Fitting a nanobody to an AMP-binding protein

The site on this AMP-binding protein from Pseudomonadota mixes aromatic and aliphatic side chains with hydroxyl groups, arginines and exposed backbone. A binder has to shield the greasy parts from water while finding partners for any polar groups it covers.

Target sequence: MLLPLSDVPRWYAERKPHGTIAIRHGQDTLTWDELEHGANRRARAFMAKGVKPGDFVAIGLPNGNAFFETSFAVWKCGATPTSLSWRGA

Starting nanobody (VHH): QVQLVETGGGLVQAGGSLRLSCAASGNIFNAPPMGWYRQAPGKQRELVAAIASSGRTKYADSVQGRFTISRDNAKNAVYLQMNSLTPEDTAVYFCNALILKRGDEAELYDYWGQGTQVTVSS

A model of the two together, with the target as the first chain:
Amino acid sequence: MLLPLSDVPRWYAERKPHGTIAIRHGQDTLTWDELEHGANRRARAFMAKGVKPGDFVAIGLPNGNAFFETSFAVWKCGATPTSLSWRGA
Amino acid sequence: QVQLVETGGGLVQAGGSLRLSCAASGNIFNAPPMGWYRQAPGKQRELVAAIASSGRTKYADSVQGRFTISRDNAKNAVYLQMNSLTPEDTAVYFCNALILKRGDEAELYDYWGQGTQVTVSS
């Protein structure tokens, strides 16, 4: 079964117990519901700034909750995230 | 654990061709976005080509028409066919993938290979 990446946060938020953790970086966490809500908000902002389906959007964020939310937001626009940074570790 | 393994680099004469391969291993969701970057000594890393889960592609202007990125979703692999190589293409080439690892807690990171040297002699 192939689930589009843009649908992943909603699919899990609807099917996992409320409060189920989606991502964790150190002590910082996001639940699937929080990831879904935040990604939708960022996607609306990106579309308002002109991001279109089929675009490639460079992300220059370190690993963490913002990186997750932004990546899913780009997918929700129908676009593809790409990396700006090289990490040696 | 997810790993990216690059192969296919080497020494080639100007005008020649090389094919780079990169495969992701590990328990992942299907079809991550993947790409190739390169870095020459003393220079910043630059995007060479990217490929979306859908197969849609983007190329740096300097390689458009000479390089072709493709993917095999069944193998979670990406390929870079490099034709009409010039000495300016000499660099370490890095595979990149934005991978969502399966599990109770998802892991989404951009992953990088170790790099493979491409050297184009005149």
């Amino acid at each position: 079964m192939l689930l589009p990446l843009s649908d992943v946060p909603r699919w899990y938020a609807e099917r996992k117990p409320h409060g189920t953790i989606a991502i964790r970086h150190g002590q910082d966490t996001l639940t699937w519901d929080e990831l879904e809500h935040g990604a939708n908000r960022r996607a609306r902002a990106f579309m308002a700034k002109g991001v279109k389906p089929g675009d490639f959007v460079a992300i220059g964020l370190p690993n963490g909750n913002a990186f997750f939310e932004t990546s899913f937001a780009v997918w929700k626009c129908g676009a593809t995230p790409t990396s700006l940074s090289w990490r040696g570790a | 654990q997810v790993q990216l393994v690059e192969t296919g680099g080497g020494l080639v004469q100007a005008g020649g061709s090389l094919r780079l391969s990169c495969a992701a291993s590990g328990n992942i969701f299907n079809a991550p976005p993947m790409g190739w970057y390169r870095q020459a000594p003393g220079k910043q890393r630059e995007l060479v080509a990217a490929i979306a889960s859908s197969g849609r592609t983007k190329y740096a202007d300097s390689v458009q028409g000479r390089f072709t990125i493709s993917r095999d979703n069944a193998k979670n692999a990406v390929y870079l066919q490099m034709n009409s190589l010039t000495p300016e293409d000499t660099a370490v080439y890095f595979c990149n993938a934005l991978i969502l690892k399966r599990g109770d807690e998802a892991e989404l990171y951009d992953y990088w290979g170790q790099g493979t040297q491409v050297t184009v002699s005149s």

All structures and changes in binding described here come from computation, not experiment. Numbering is sequential along each chain and follows no antibody scheme. Each round edits the baseline, the best nanobody so far, and its edits carry forward only if they improve on it.

Round 1. Problem: The edits are proline 33 to glutamate in CDR1, with leucine 100 to tryptophan and leucine 108 to tyrosine in CDR3. Pro33 touches target Trp75 and Thr80, Leu100 target Val8 and Phe72, and Leu108 target Phe68 and Trp75. What happens? Solution: The variant greatly underperforms in silico and cannot be placed reliably on the target. A new charge and bulkier rings may fit this largely hydrophobic surface poorly, though their effects cannot be separated.

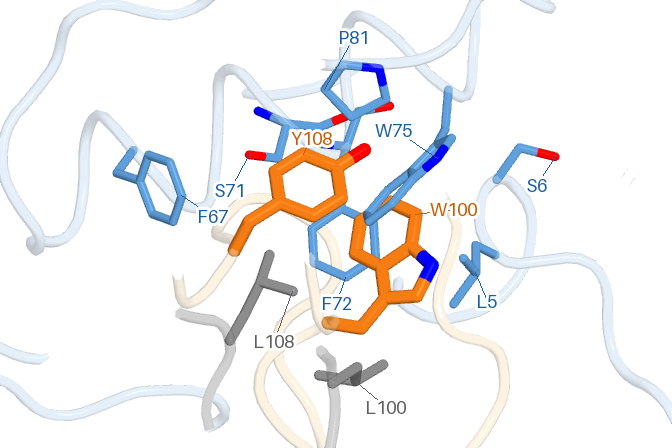
Leucine 100 to tryptophan and leucine 108 to tyrosine, overlaid on the earlier pose near target Phe67, Phe72 and Trp75, with old side chains gray, new ones orange and target residues blue. Only one of the repeated predictions is pictured each time, with dashes for its possible hydrogen bonds; the text follows the consensus of the predictions, so the two can differ.

Round 2. Problem: In CDR1, Asn30 rests against target Leu2. How does asparagine 30 to aspartate fare? Solution: It is predicted to be tolerated, leaving the baseline unchanged. Aspartate has nearly the same shape and keeps the contact, which seems indifferent to the added charge.

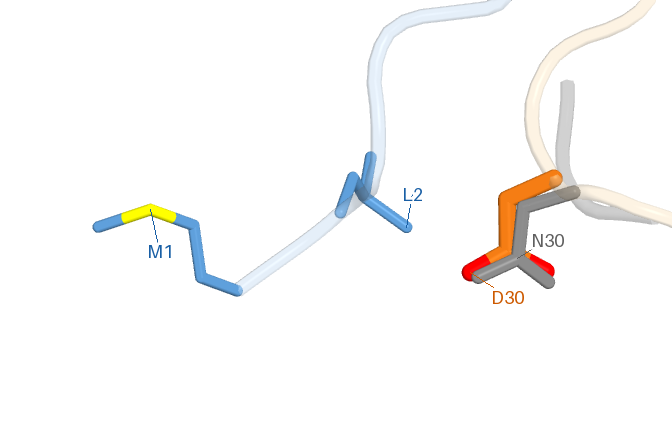
Asparagine 30 to aspartate beside target Met1 and Leu2.

Round 3. Problem: Asn30 meets target Leu2, and CDR2's Ala50 meets target Phe56. CDR3's Asp110 touches target Phe67, hydrogen-bonds to Ser83 and forms a salt bridge with Arg87. What follows from asparagine 30 to threonine, alanine 50 to serine and aspartate 110 to proline? Solution: The combination is predicted to be severely damaging, with no dependable pose. Proline is a plausible cause, since it removes the carboxylate and constrains the backbone, but it is not tested alone.

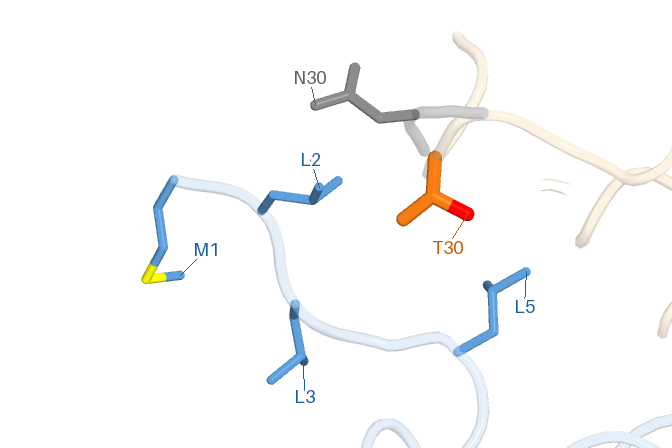
Asparagine 30 to threonine, overlaid on the earlier pose near target Leu2, Leu3 and Leu5.

Round 4. Problem: In CDR2, Ala50 lies against target Phe56, while Ser53 grazes target Leu5. What do alanine 50 to valine and serine 53 to alanine do? Solution: The variant roughly matches the baseline in silico and is not kept. Val50 reaches target Thr82 as well as Phe56, and Ala53 has no lasting contact. There appears to be spare room at position 50.

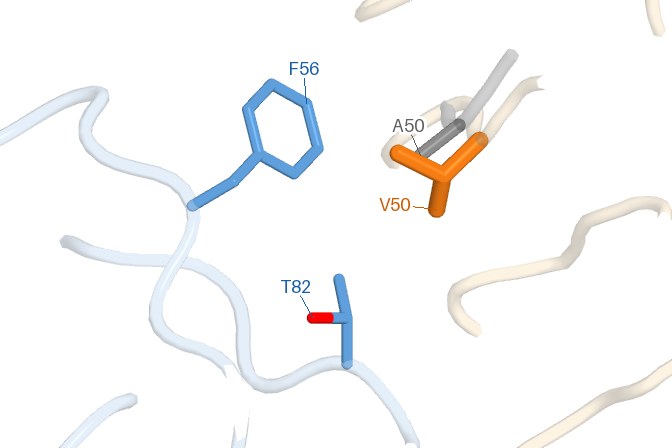
Alanine 50 to valine beside target Phe56 and Thr82.

Round 5. Problem: Consider asparagine 30 to serine, proline 33 to valine and aspartate 110 to glutamate. On the target, the first residue contacts Leu2, the second Trp75 and Thr80, and the third Phe67, Ser83 and Arg87. What is the net effect? Solution: The edits are predicted to be tolerated, and the baseline stands. Ser30 loses contact, and Val33 touches target Thr80 and Pro81. Glu110 keeps target Phe67 and Ser83 but trades the salt bridge for a backbone hydrogen bond with Asn63. Binder Pro32 gains target Leu5 and Trp75, while binder Phe29 and Ala52 lose contacts, so gains and losses may cancel.

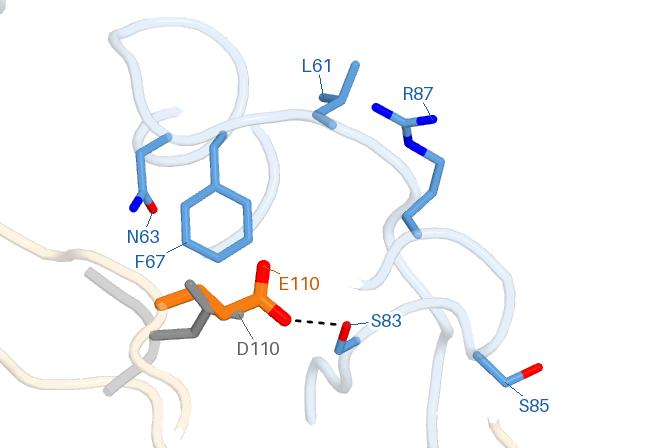
Aspartate 110 to glutamate among target Asn63, Phe67, Ser83 and Arg87.

Round 6. Problem: CDR3's Glu107 only brushes target Phe68. How does glutamate 107 to valine compare? Solution: Predicted binding is about the same, so the edit is dropped. Valine also just brushes the ring, probably burying too little surface to matter. Binder Asn30 and Arg45 lose their packing against target Leu2 and Ser85, respectively, at no evident cost.

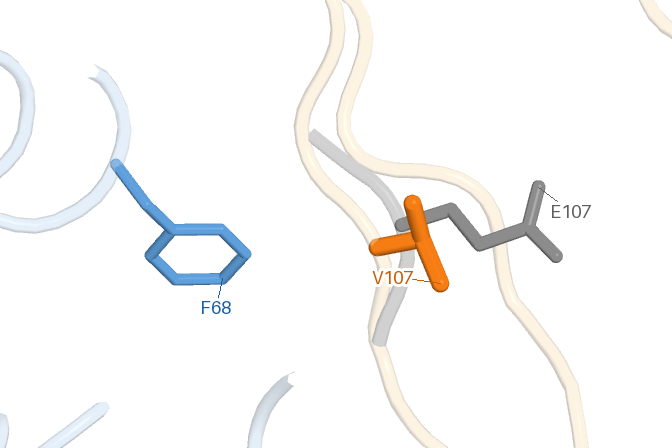
Glutamate 107 to valine near target Phe68.

Round 7. Problem: CDR2's Ile51 makes only glancing contact with target Phe56. What does isoleucine 51 to phenylalanine do? Solution: It underperforms in silico and yields no trustworthy pose. Target contacts do not explain this. The larger ring may disturb the nanobody's own packing beneath CDR2.

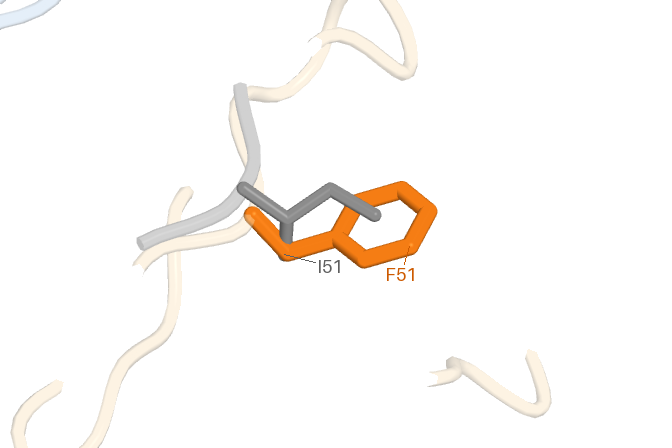
Isoleucine 51 to phenylalanine, with no target residue close enough to draw.

Round 8. Problem: Ala50 sits against target Phe56, which CDR2's Thr57 scarcely reaches. What comes of alanine 50 to isoleucine and threonine 57 to valine? Solution: The pair is predicted to be tolerated but is not retained. Ile50 adds target Thr82, Val57 stays marginal, and CDR3 loses packing against target Ile21 and Asn63. Again, extra bulk at position 50 seems to fit without helping.

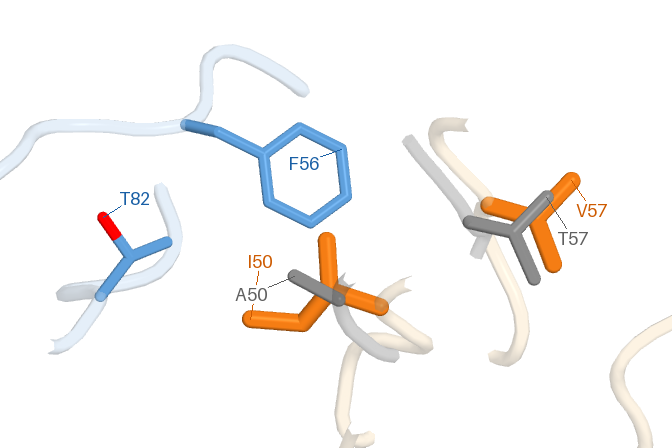
Alanine 50 to isoleucine and threonine 57 to valine near target Phe56 and Thr82.

Round 9. Problem: CDR1's Pro32 has no consistent partner on the target. How does proline 32 to aspartate fare? Solution: It outperforms in silico and becomes the baseline. Asp32 lies against target Leu5 and Trp75 and hydrogen-bonds to the latter. A carboxylate is a good acceptor for tryptophan's indole NH, and the new interactions apparently outweigh the packing that binder Phe29, Asn30 and Pro33 lose with target Tyr12, Leu2 and Trp75, respectively.

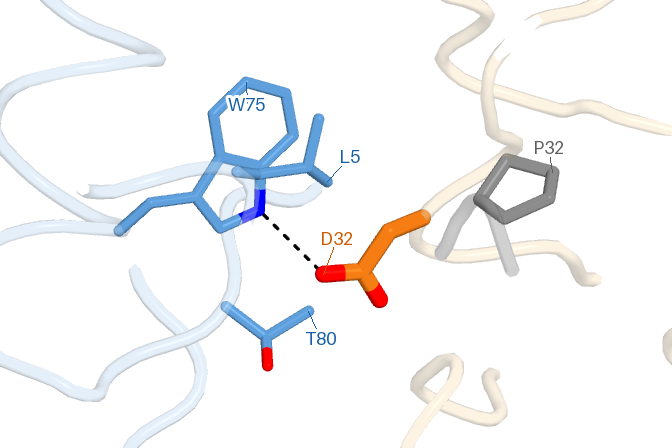
Proline 32 to aspartate beside target Leu5, Trp75 and Thr80.

Round 10. Problem: Asp32 bonds to target Trp75, and Pro33 now touches target Thr80 and Pro81. CDR3's Glu105 meets target Ile21 and forms a salt bridge with Arg24. What about aspartate 32 to proline, proline 33 to threonine and glutamate 105 to aspartate? Solution: Severe damage is predicted, and the pose is uncertain. Undoing the previous gain probably contributes, while the share of the other edits is unknown.

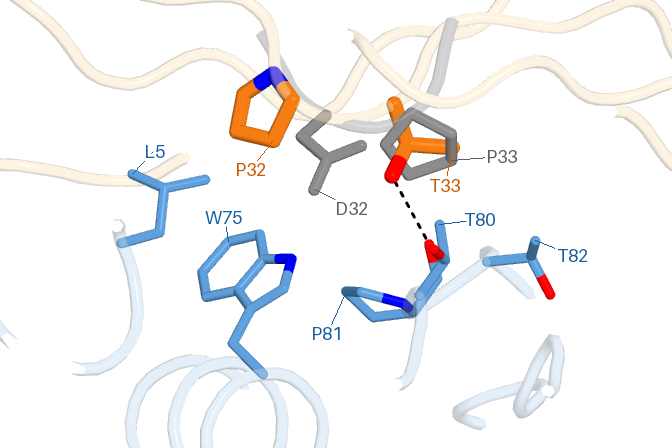
Aspartate 32 to proline and proline 33 to threonine near target Trp75, Thr80 and Pro81.

Round 11. Problem: In CDR3, Leu98 nestles among target Phe67, Trp75 and Pro81, Glu105 engages target Ile21 and Arg24, and Asp110 bonds to target Ser83. What do leucine 98 to alanine, glutamate 105 to tyrosine and aspartate 110 to alanine do? Solution: This design underperforms heavily in silico, without a credible pose. The alanines could leave a hydrophobic cavity and an unpaired hydroxyl, although no edit is isolated.

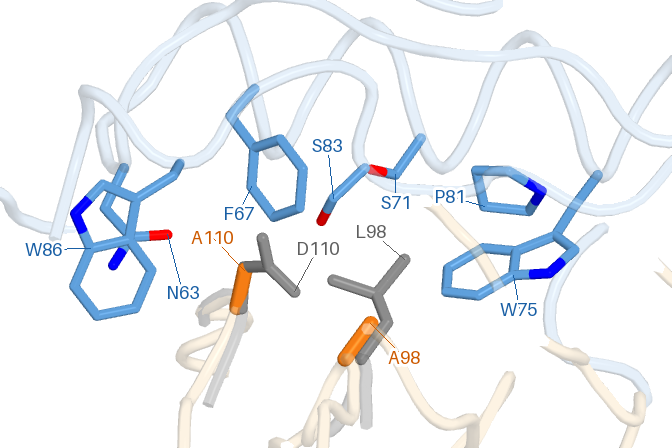
Aspartate 110 to alanine and leucine 98 to alanine near target Phe67, Trp75, Pro81 and Ser83.

Round 12. Problem: Asn30 now touches target Leu5, Pro33 target Thr80 and Pro81, and Asp110 target Ser83. How do asparagine 30 to tyrosine, proline 33 to alanine and aspartate 110 to leucine compare? Solution: Together they are predicted to be very damaging, and no reliable complex emerges. As in rounds 3 and 11, position 110 loses its acid, which suggests a shared cause without proving it.

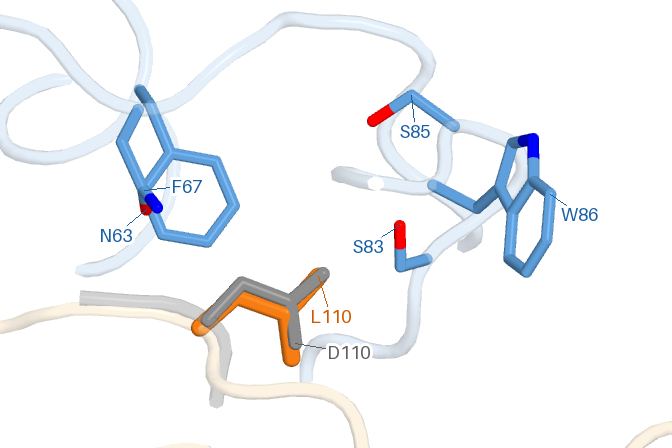
Aspartate 110 to leucine among target Asn63, Phe67 and Ser83.

Round 13. Problem: The edits are proline 33 to valine, lysine 58 to glutamate and glutamate 105 to serine. Pro33 contacts target Thr80 and Pro81, CDR2's Lys58 target Phe56, and Glu105 target Ile21 and Arg24. What results? Solution: The variant underperforms by a wide margin in silico, with its placement unresolved. Val33 is tolerated in round 5, so suspicion leans toward reversing the charge beside an aromatic ring or shortening side chain 105.

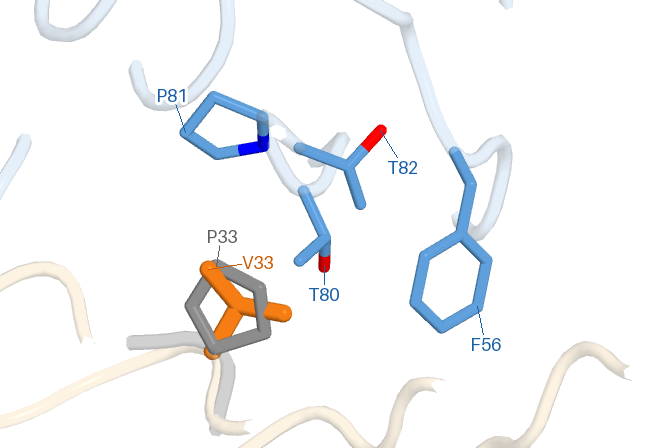
Proline 33 to valine near target Phe56, Thr80 and Pro81.

Round 14. Problem: CDR1's Phe29 now touches target Leu3 and Val8, Thr57 skims target Phe56, and CDR3's Arg102 has no stable contact. What follows from phenylalanine 29 to leucine, threonine 57 to isoleucine and arginine 102 to isoleucine? Solution: The set is predicted to be advantageous, and all three enter the baseline. Leu29 disengages and Ile57 remains marginal, but Ile102 settles against target Tyr12. Binder Arg45, Ala52 and Leu100 gain target Trp86, Phe56 and Phe68, respectively. Nonpolar packing by Ile102 is a plausible contributor, though this round cannot assign credit.

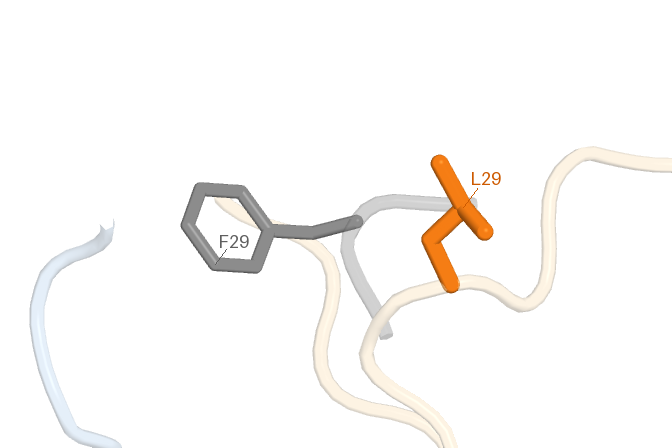
Phenylalanine 29 to leucine, with the old binder overlaid on the new pose and no target residue close enough to draw.

Round 15. Problem: With Ile102 resting on target Tyr12, what does isoleucine 102 to glutamate do? Solution: The edit is predicted to be damaging. Glu102 finds no steady partner, binder Ala52 loses target Phe56, and binder Leu100 and Ala106 lose target Phe68. Like the earlier arginine, glutamate probably prefers water to this patch, supporting a nonpolar residue here.

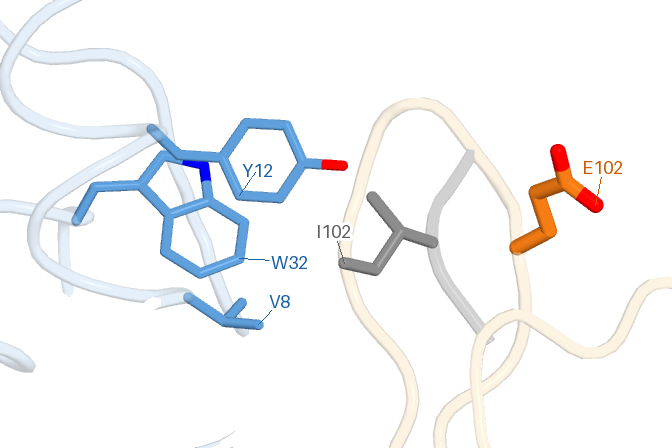
Isoleucine 102 to glutamate near target Val8, Tyr12 and Trp32.

Round 16. Problem: Glu105 touches target Ile21 and pairs with the charge of Arg24. Its neighbour Ala106 contacts target Trp32 and Phe68 and makes a backbone-to-backbone hydrogen bond with Ala22. How do glutamate 105 to tyrosine and alanine 106 to leucine fare? Solution: The pair outperforms in silico and is carried forward. Tyr105 lies along target Ile21, Ala22 and Arg24, replacing the salt bridge with a hydrogen bond. Leu106 keeps alanine's contacts and adds target Ile23 and Phe72. Binder Ile102 gains target Val8, while Leu100 loses target Phe68. Fuller hydrophobic packing likely explains the gain, though either edit could dominate.

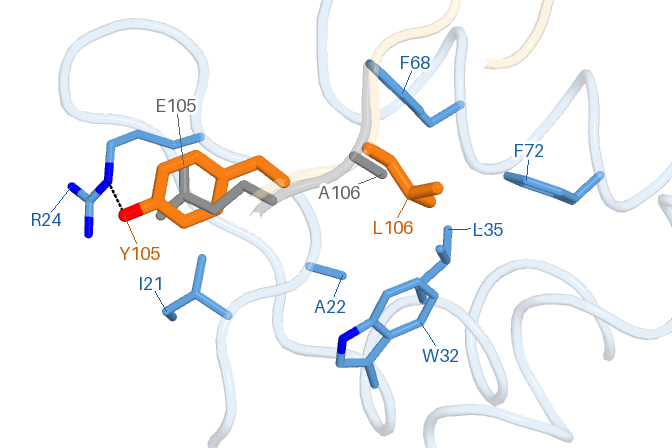
Alanine 106 to leucine and glutamate 105 to tyrosine among target Ile21, Arg24, Trp32, Phe68 and Phe72.

Round 17. Problem: CDR2's Arg56 lies against target Gly54 and Phe56 and hydrogen-bonds to the glycine's backbone, while Ile102 covers target Val8 and Tyr12. What about arginine 56 to lysine with isoleucine 102 to proline? Solution: The predicted damage is large. Lys56 keeps the packing but loses the hydrogen bond, and Pro102 has no lasting contact. Binder Asp32, Ala52 and Leu100 also lose some packing. Lysine may miss arginine's reach, and proline may distort CDR3.

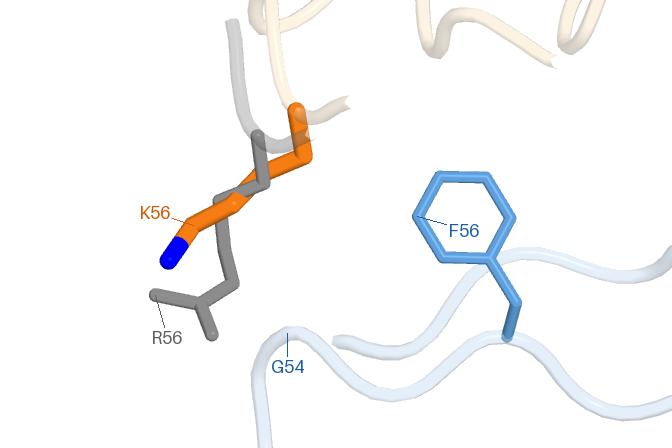
Arginine 56 to lysine beside target Gly54 and Phe56.

Round 18. Problem: Leu29 has no regular contact, CDR2's Ala52 touches target Phe56 and Thr80, and CDR3's Tyr109 grazes target Asn63. What do leucine 29 to phenylalanine, alanine 52 to asparagine and tyrosine 109 to histidine do? Solution: The variant underperforms in silico. Phe29 reaches target Leu5, His109 stays peripheral, and Asn52 hydrogen-bonds to target Thr80 but leaves Phe56. Binder Asp32 loses target Trp75, hydrogen bond included, and Leu100 loses target Leu5. The new contacts apparently fail to repay these losses.

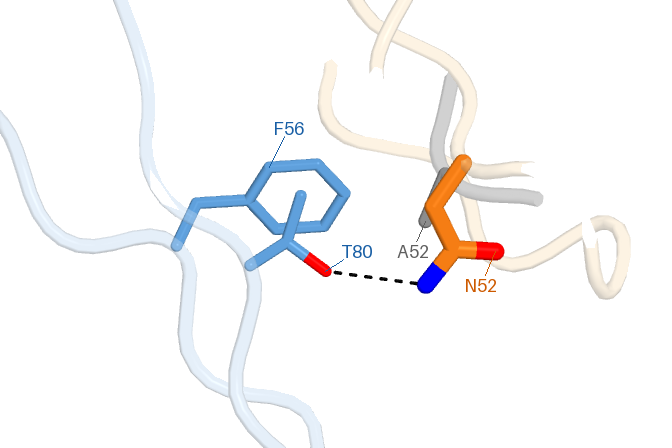
Alanine 52 to asparagine beside target Phe56 and Thr80.

The best design comes from round 16 and greatly outperforms the starting nanobody in silico, with a confidently modelled interface. It carries phenylalanine 29 to leucine, proline 32 to aspartate, threonine 57 to isoleucine, arginine 102 to isoleucine, glutamate 105 to tyrosine and alanine 106 to leucine.

Final sequence: QVQLVETGGGLVQAGGSLRLSCAASGNILNADPMGWYRQAPGKQRELVAAIASSGRIKYADSVQGRFTISRDNAKNAVYLQMNSLTPEDTAVYFCNALILKIGDYLELYDYWGQGTQVTVSS

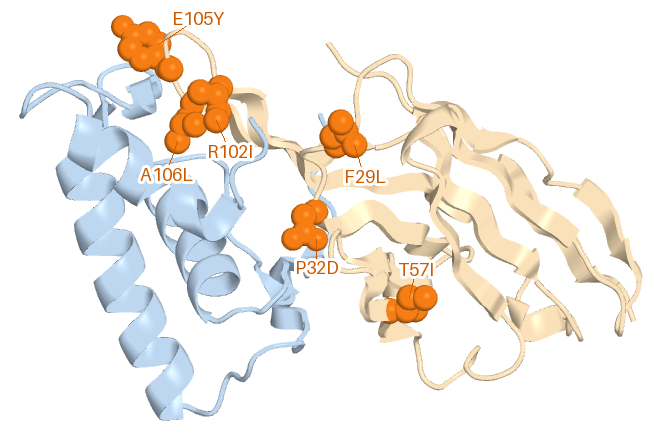
The whole final complex, with the target pale blue, the binder pale orange and side chains that differ from the start as orange spheres.

Against this target, the predictions favor an aliphatic face on CDR3. Binder Leu98, Leu100, Leu106 and Leu108 cover target Trp32, Phe67, Phe68, Phe72 and Trp75, and Ile102 extends the coverage to target Val8 and Tyr12. Tyr105, introduced together with Leu106, suits the target stretch from Ile21 to Arg24. Around target Phe56, the models favor nonpolar residues at binder positions 50 and 52, with latitude in size at 50, alongside Arg56 and Lys58.

They also favor well-placed polar links: binder Asp32 to target Trp75, Arg56 to the backbone of target Gly54, framework Tyr37 to that of target Ser83, and the backbone of Leu106 to that of target Ala22. Binder position 110 appears to want an acid, aspartate or glutamate, near target Ser83 and Arg87.

Single edits argue against phenylalanine at binder position 51 and glutamate at 102. Combined edits warn, less specifically, against removing the acid at 110, shrinking Leu98, putting large aromatics at 100 and 108 or proline at 102, and placing negative charge at 33 or 58.